Variants of a helical minibinder against nitroreductase

The surface of nitroreductase covered by this 68-residue minibinder combined a nonpolar patch, rich in tryptophan, with exposed backbone groups and a rim of tyrosines and charged side chains. The binder laid its third helix across the patch while its other two helices met the edges. All structures and binding effects described here were computed, and none was measured.

Target sequence: MAVVDSPVGWVNKHIRNYIESDGAKGHEWRSGVYTLLLTTIGRKSGQPRRTALIYQPYGDAYVIVASYGGSPDHPAWYKNLEANPTVDVQVGADEFTATARTTSGDERAELWKLMNEVWPDYEGYQKKTDREIPVVVLDRV

Starting binder sequence: HIDRAEAFDLLKELYIELAKAGYTEDQIDAKQFEFIEKRYGVKWEDLSEKDQTWFLYAMMQIANNYYD

Predicted structure:
């Protein structure tokens, strides 16, 4: 099945440049801000869906945040990985399959702090919504 | 001066409207940047790198959630 990219033109260009350059373009997306590409299985369509996300390393794993700007609903990519936690990941030139897991308790609290170091706006997003914003670890298979 | 919580919601509402209306990728891009400039009274190139980065990631998050 072909992977379905974003309908937004500049976002698609970012993802395309990332893939075609093996991450040389787009891995450091803005000064000090790094992105990975995440491919989840669409929970309704079964279509592979690819997005770019800010991340932080966590040992051999990676951390991402399902903030969706503090919206009341989870982002689609998080709902997808809840339904099917086996995802494909690209970090720079490194491509692998991962198992996504939602963190809780002390682990979540530590990783929430780690993610706020790169993107402090997450704190504002959490204040905006009643949902606990998921902090997700991508463990290599 | 940009209220980021409000800005995210306004951009999200705009994106949903444009996607439902069936605008092309290039049209959606143009309309999002035009909206930012008009709403905040600023040219894109005159925004700080920090504000530009924030807007870009906000729009990326919104776009990535239109489909399942």
């Amino acid at each position: 099945m072909a992977v379905v990219d974003s309908p937004v033109g500049w976002v698609n260009k970012h993802i395309r440049n990332y893939i075609e350059s093996d991450g040389a373009k787009g891995h450091e997306w803005r000064s000090g801000v790094y992105t990975l590409l995440l491919t989840t299985i669409g929970r309704k369509s079964g279509q592979p869906r690819r997005t770019a996300l800010i991340y932080q390393p966590y040992g051999d794993a990676y951390v991402i945040v399902a903030s969706y700007g503090g919206s009341p609903d989870h982002p689609a990519w998080y709902k997808n990985l809840e339904a099917n936690p086996t995802v494909d990941v690209q970090v720079g030139a490194d491509e692998f399959t991962a198992t996504a897991r939602t963190t809780s308790g002390d682990e979540r609290a530590e990783l929430w702090k780690l993610m706020n170091e790169v993107w402090p706006d997450y704190e504002g997003y959490q204040k905006k919504t009643d949902r606990e914003i998921p902090v997700v670890v991508l463990d290599r298979v | 001066h940009i209220d980021r919580a409000e800005a995210f919601d306004l951009l999200k509402e705009l994106y949903i409207e444009l996607a439902k209306a069936g605008y092309t990728e290039d049209q959606i891009d143009a309309k999002q940047f035009e909206f930012i400039e008009k709403r905040y009274g600023v040219k894109w190139e005159d925004l700080s790198e920090k504000d530009q980065t924030w807007f870009l990631y906000a729009m990326m998050q919104i776009a990535n959630n239109y489909y399942d």

Trial 1 changed the binder's Phe8 to Leu and Glu49 to Leu, and computed binding went down sharply. In the first helix, Phe8 had rested against target Tyr68 and Gly69, whereas leucine reached only Gly69, and nearby binder Lys12 lost its hold on target Tyr68 and Ser71. In the third helix, position 49 lost a backbone hydrogen bond to target Arg30. Either mutation could have been responsible.

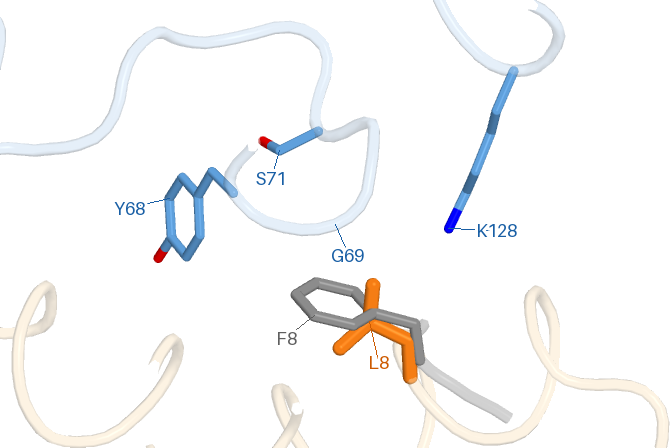
Phe8 to Leu near target Tyr68 and Gly69, with the old side chain gray, the new one orange and target residues blue. Only one of the repeated predictions is pictured each time, with dashes for its possible hydrogen bonds; the text goes by what most predictions agree on, which may be fewer bonds.

Trial 2, Phe8 to Val with Ala63 to Ile, came out behind in the prediction. Valine also fell short of target Tyr68, while position 63 traded packing on target Val8 for a glancing contact with target Val11.

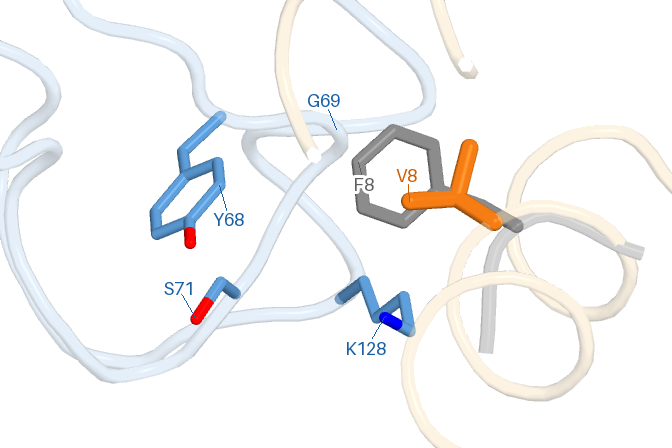
Phe8 to Val beside target Tyr68, Gly69 and Ser71.

In trial 3, Glu49 to Asp was predicted to be harmless but no improvement, and it was not kept. A salt bridge to target Arg30 replaced the backbone hydrogen bond to that residue, apparently an even exchange.

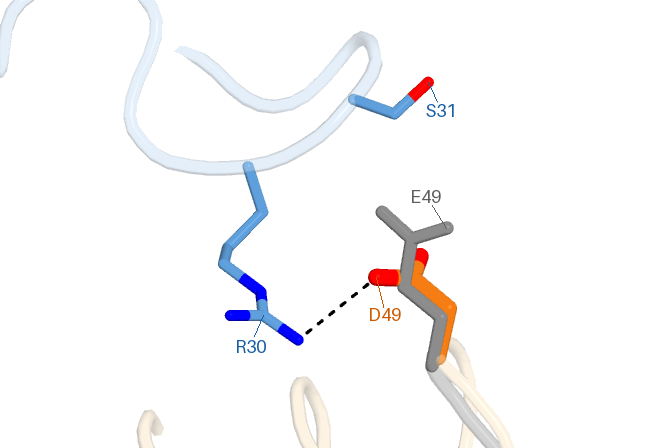
Glu49 to Asp with target Arg30 and Ser31.

Trial 4 paired Glu25 to Tyr with Tyr57 to Phe and was strongly disfavored by the calculation. Phenylalanine preserved the third helix's packing against target Trp29, Ile54 and Trp119, but had no hydroxyl to bond with the Ile54 backbone. In the second helix, position 25 lost its hydrogen bond to target Asn12, so the cost could not be assigned to the hydroxyl alone.

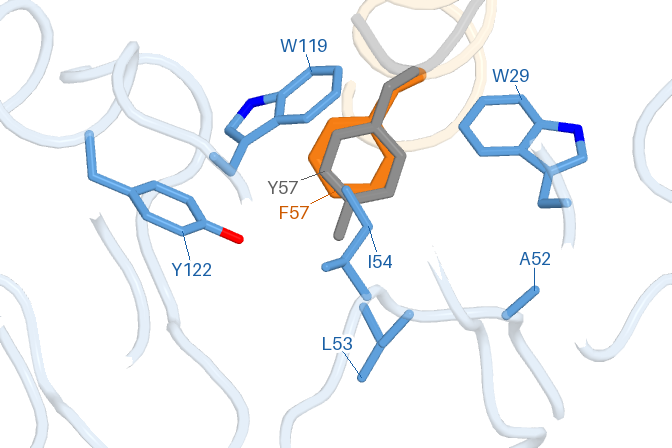
Tyr57 to Phe among target Trp29, Ile54 and Trp119.

Trial 5 made Phe8 to Thr alone, and computed binding went down. Threonine lost target Tyr68 and only grazed Gly69 and Tyr125. Together with the leucine and valine variants, this suggested that position 8 needed the reach and flat face of an aromatic ring to cover that target loop.

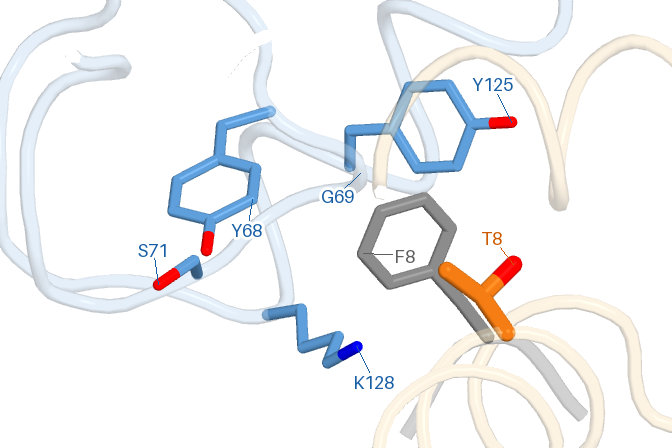
Phe8 to Thr near target Tyr68, Gly69 and Tyr125.

In trial 6, Thr53 to Ser came out far ahead in the prediction and replaced the start as the working design. Threonine, in the third helix, had touched target Trp29, Arg30 and Trp119 and formed a hydrogen bond with Arg30; serine retained just the Arg30 packing. These contacts did not explain the gain, although threonine's extra methyl group may have crowded this spot.

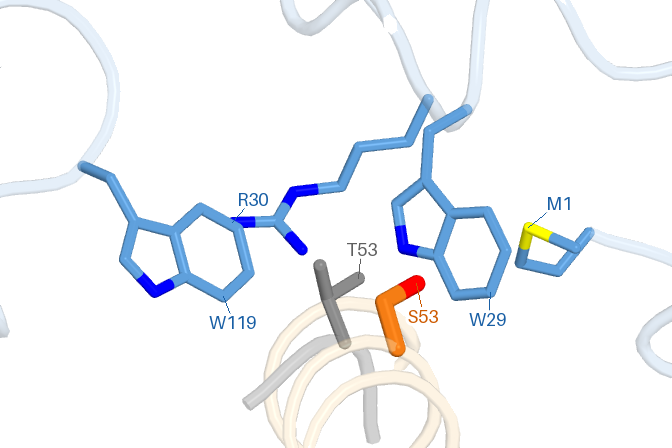
Thr53 to Ser with target Trp29, Arg30 and Trp119.

Trial 7 introduced Trp54 to Arg and Tyr57 to Val, a pair predicted to be harmful to the new working design. Arginine formed a salt bridge with target Asp121 but gave up tryptophan's hydrogen bond to target Tyr125. Valine still touched target Trp29 and Trp119, yet no longer reached Leu53 or Ile54 on the target strand.

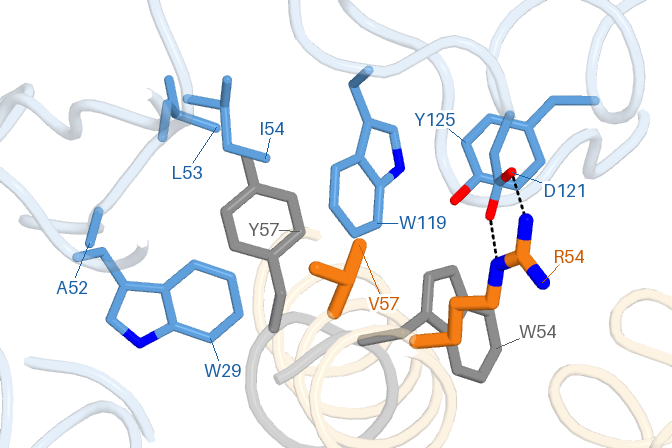
Trp54 to Arg and Tyr57 to Val near target Trp29, Ile54, Asp121 and Tyr125.

Trial 8, Glu49 to Tyr, was disfavored by the calculation. The ring lay against target Arg30, which glutamate had only brushed in the working design, but binder Leu56 and Met60 both lost contact with target Trp29. A gain at the rim may thus have disturbed more valuable packing at the center.

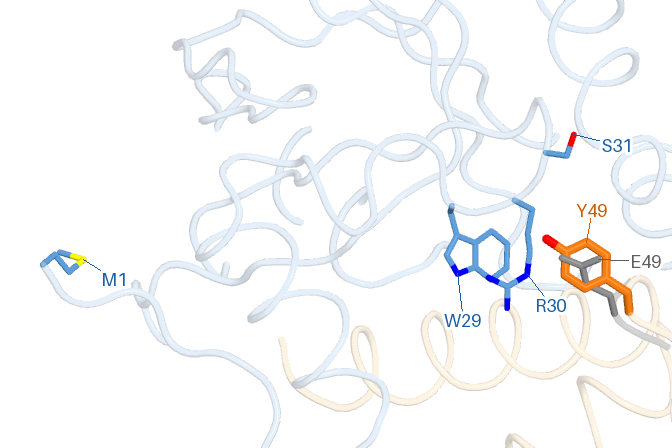
Glu49 to Tyr beside target Trp29 and Arg30.

With Ser53 to Leu and Asp68 to Gln in trial 9, computed binding went down. Leucine touched more of the target, including Trp29, Val33 and Trp119, so the result was at least consistent with crowding at position 53. At the binder's C-terminus, Asp68 had made a salt bridge to target Arg49 and hydrogen bonds along target Arg43 to Ser45. Glutamine left these for target Ala76 and Asn80, which may also have mattered.

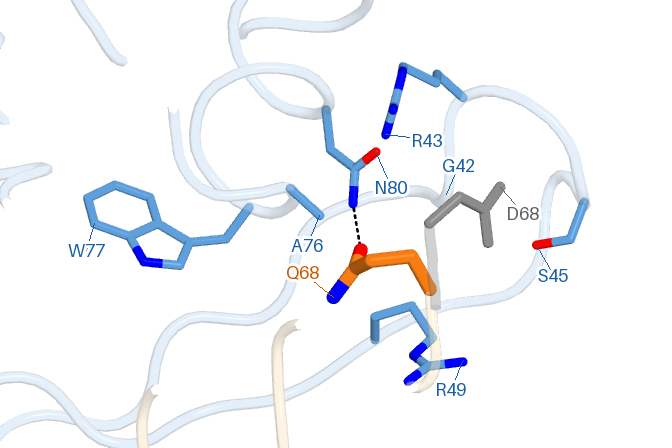
Asp68 to Gln with target Ser45, Arg49, Ala76 and Asn80.

Trial 10 changed Trp54 to Val and came out far behind in the prediction. Tryptophan had rested on target Trp119 and bonded to target Tyr125, whereas valine only skimmed target Asp121. Binder Lys12 also lost target Tyr68 and Ser71. The small, branched side chain probably left a gap, and valine generally suits helices poorly.

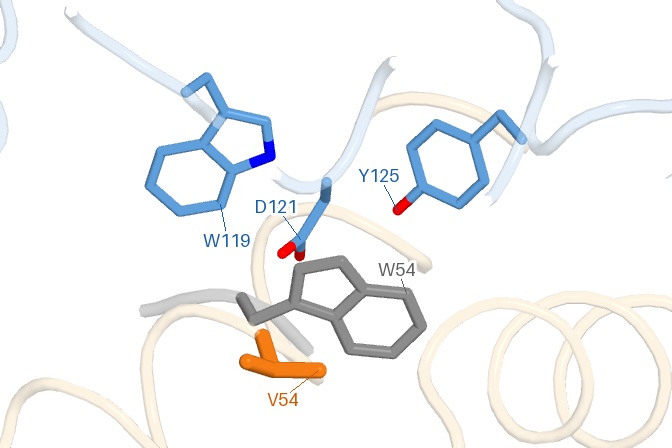
Trp54 to Val near target Trp119, Asp121 and Tyr125.

Trial 11 combined Arg4 to His with Asp68 to Asn; the calculation favored it, and both mutations joined the working design. In the first helix, histidine replaced a salt bridge to target Asp121 with a hydrogen bond and packing. Asparagine shed the aspartate's polar network and simply leaned on target Arg49, while binder Asn65 gained a hydrogen bond to target Tyr68. Neither mutation could be credited alone, but the terminal network appeared dispensable.

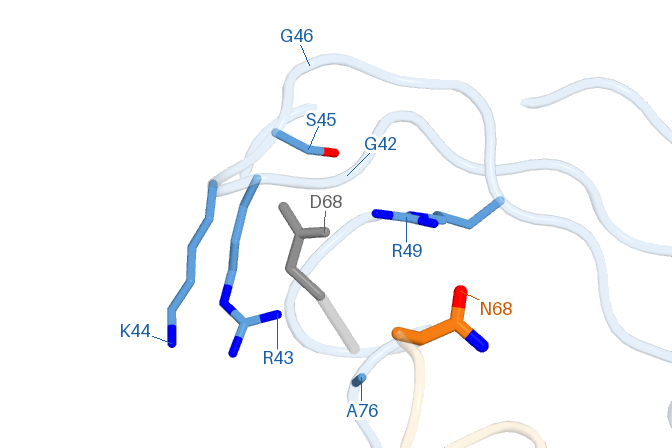
Asp68 to Asn with target Arg43, Lys44, Ser45 and Arg49.

His4 to Leu and Glu34 to Trp, in trial 12, were together predicted to be harmful. Leucine could not hydrogen-bond to target Asp121 and hardly reached it. Position 34, in the second helix, had no lasting target contact before or after, which made the loss at position 4 the likelier cause, though an effect on the binder's own fold remained possible.

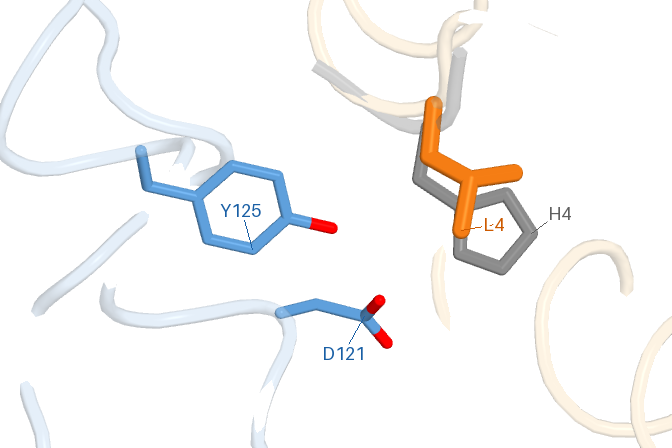
His4 to Leu beside target Asp121 and Tyr125.

Trial 13, Lys50 to Gln with Leu56 to Pro, left computed binding about level and was not kept. Glutamine gave up lysine's packing and backbone hydrogen bond with target Arg30, while proline met target Trp10 and Trp29 as leucine had. Proline usually disrupts a helix, so this apparent tolerance deserved caution.

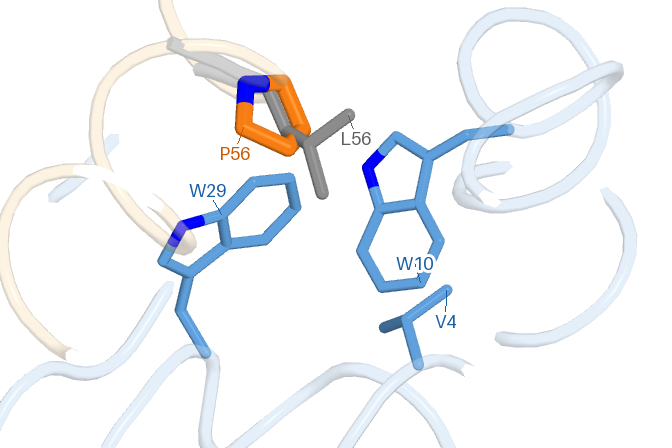
Leu56 to Pro with target Trp10 and Trp29.

In trial 14, Ala5 to Gln with Trp44 to Tyr was strongly disfavored by the calculation. Glutamine kept the backbone hydrogen bond to target Lys128 and added one to target Gly124, but lost alanine's packing against target Tyr125. In a binder loop, tyrosine lost tryptophan's contact with target Ala2, and binder Lys50 and Ser53 lost backbone bonds to target Arg30 and Trp29, respectively. Either mutation may have shifted how the binder sat.

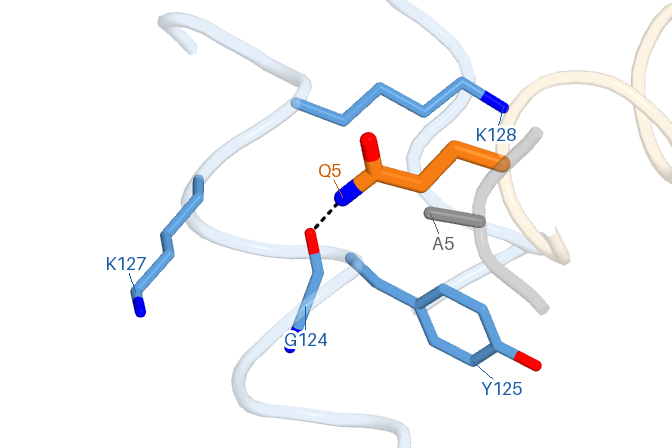
Ala5 to Gln near target Gly124, Tyr125 and Lys128.

Trial 15 made Trp54 to Phe, which was predicted to be harmless, and the working design kept tryptophan. Phenylalanine lost the hydrogen bond to target Tyr125 and only lightly touched that residue, Trp119 and Asp121. Set beside the valine and arginine variants, this suggested that aromatic bulk mattered more than the bond.

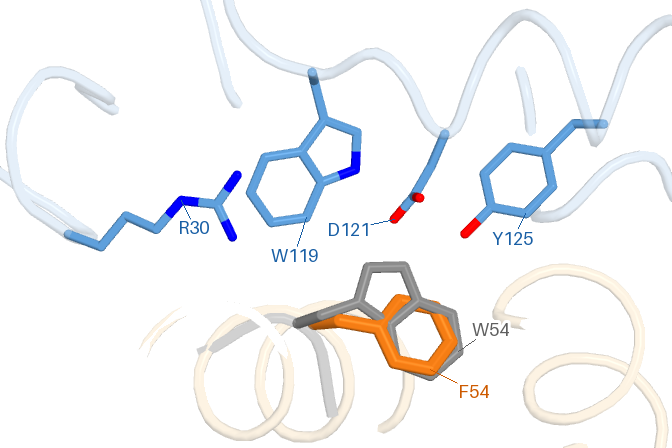
Trp54 to Phe among target Trp119, Asp121 and Tyr125.

Trial 16 changed Asn64 to Thr and Tyr67 to Asn; computed binding went up, and both were carried forward. Near the end of the third helix, threonine preserved the packing and hydrogen bond with target Thr51, and position 67 still only grazed target Arg49, so the local contacts offered no explanation. Binder Met60 gained packing against target His14 and Ile15, perhaps a sign of a better-seated helix, although binder Leu56 lost target Trp29.

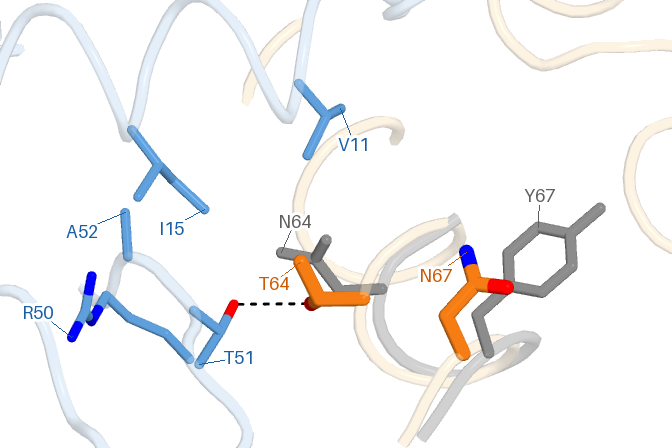
Asn64 to Thr and Tyr67 to Asn near target Val11, Ile15 and Thr51.

The design from trial 16 ranked highest overall, far ahead of the start in the prediction, and its interface was modelled with confidence. It carried Arg4 to His, Thr53 to Ser, Asn64 to Thr, Tyr67 to Asn and Asp68 to Asn.

Final binder sequence: HIDHAEAFDLLKELYIELAKAGYTEDQIDAKQFEFIEKRYGVKWEDLSEKDQSWFLYAMMQIATNYNN

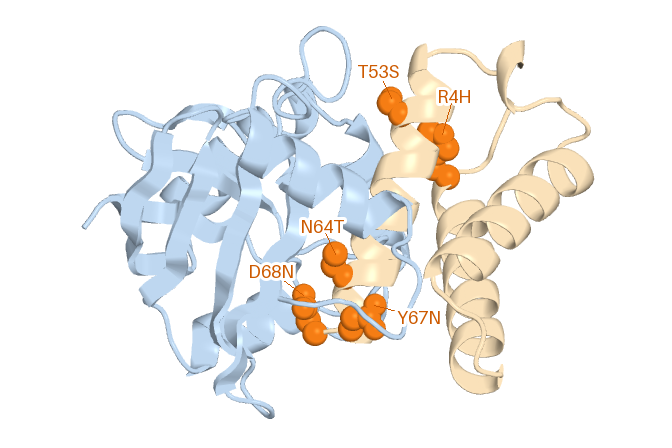
The final complex, with the target pale blue, the binder pale orange and the side chains that differ from the start as orange spheres.

The predictions favored a third helix that covered the target's nonpolar patch, with binder Tyr57 against target Trp29, Ile54 and Trp119 and binder Met60 against target Trp10 and Trp29, although Tyr57 was changed only in pairs and Met60 never. The clearest preferences were for a small serine at binder position 53, an aromatic ring at 54, and phenylalanine at 8 against target Tyr68 and Gly69. Paired mutations also supported histidine at 4 facing target Asp121, threonine at 64 facing target Thr51, and asparagines at 67 and 68. The calculation disfavored smaller, nonaromatic side chains at 8 and 54 and a bulky ring at 49, and added salt bridges at the rim brought no evident gain in predicted binding.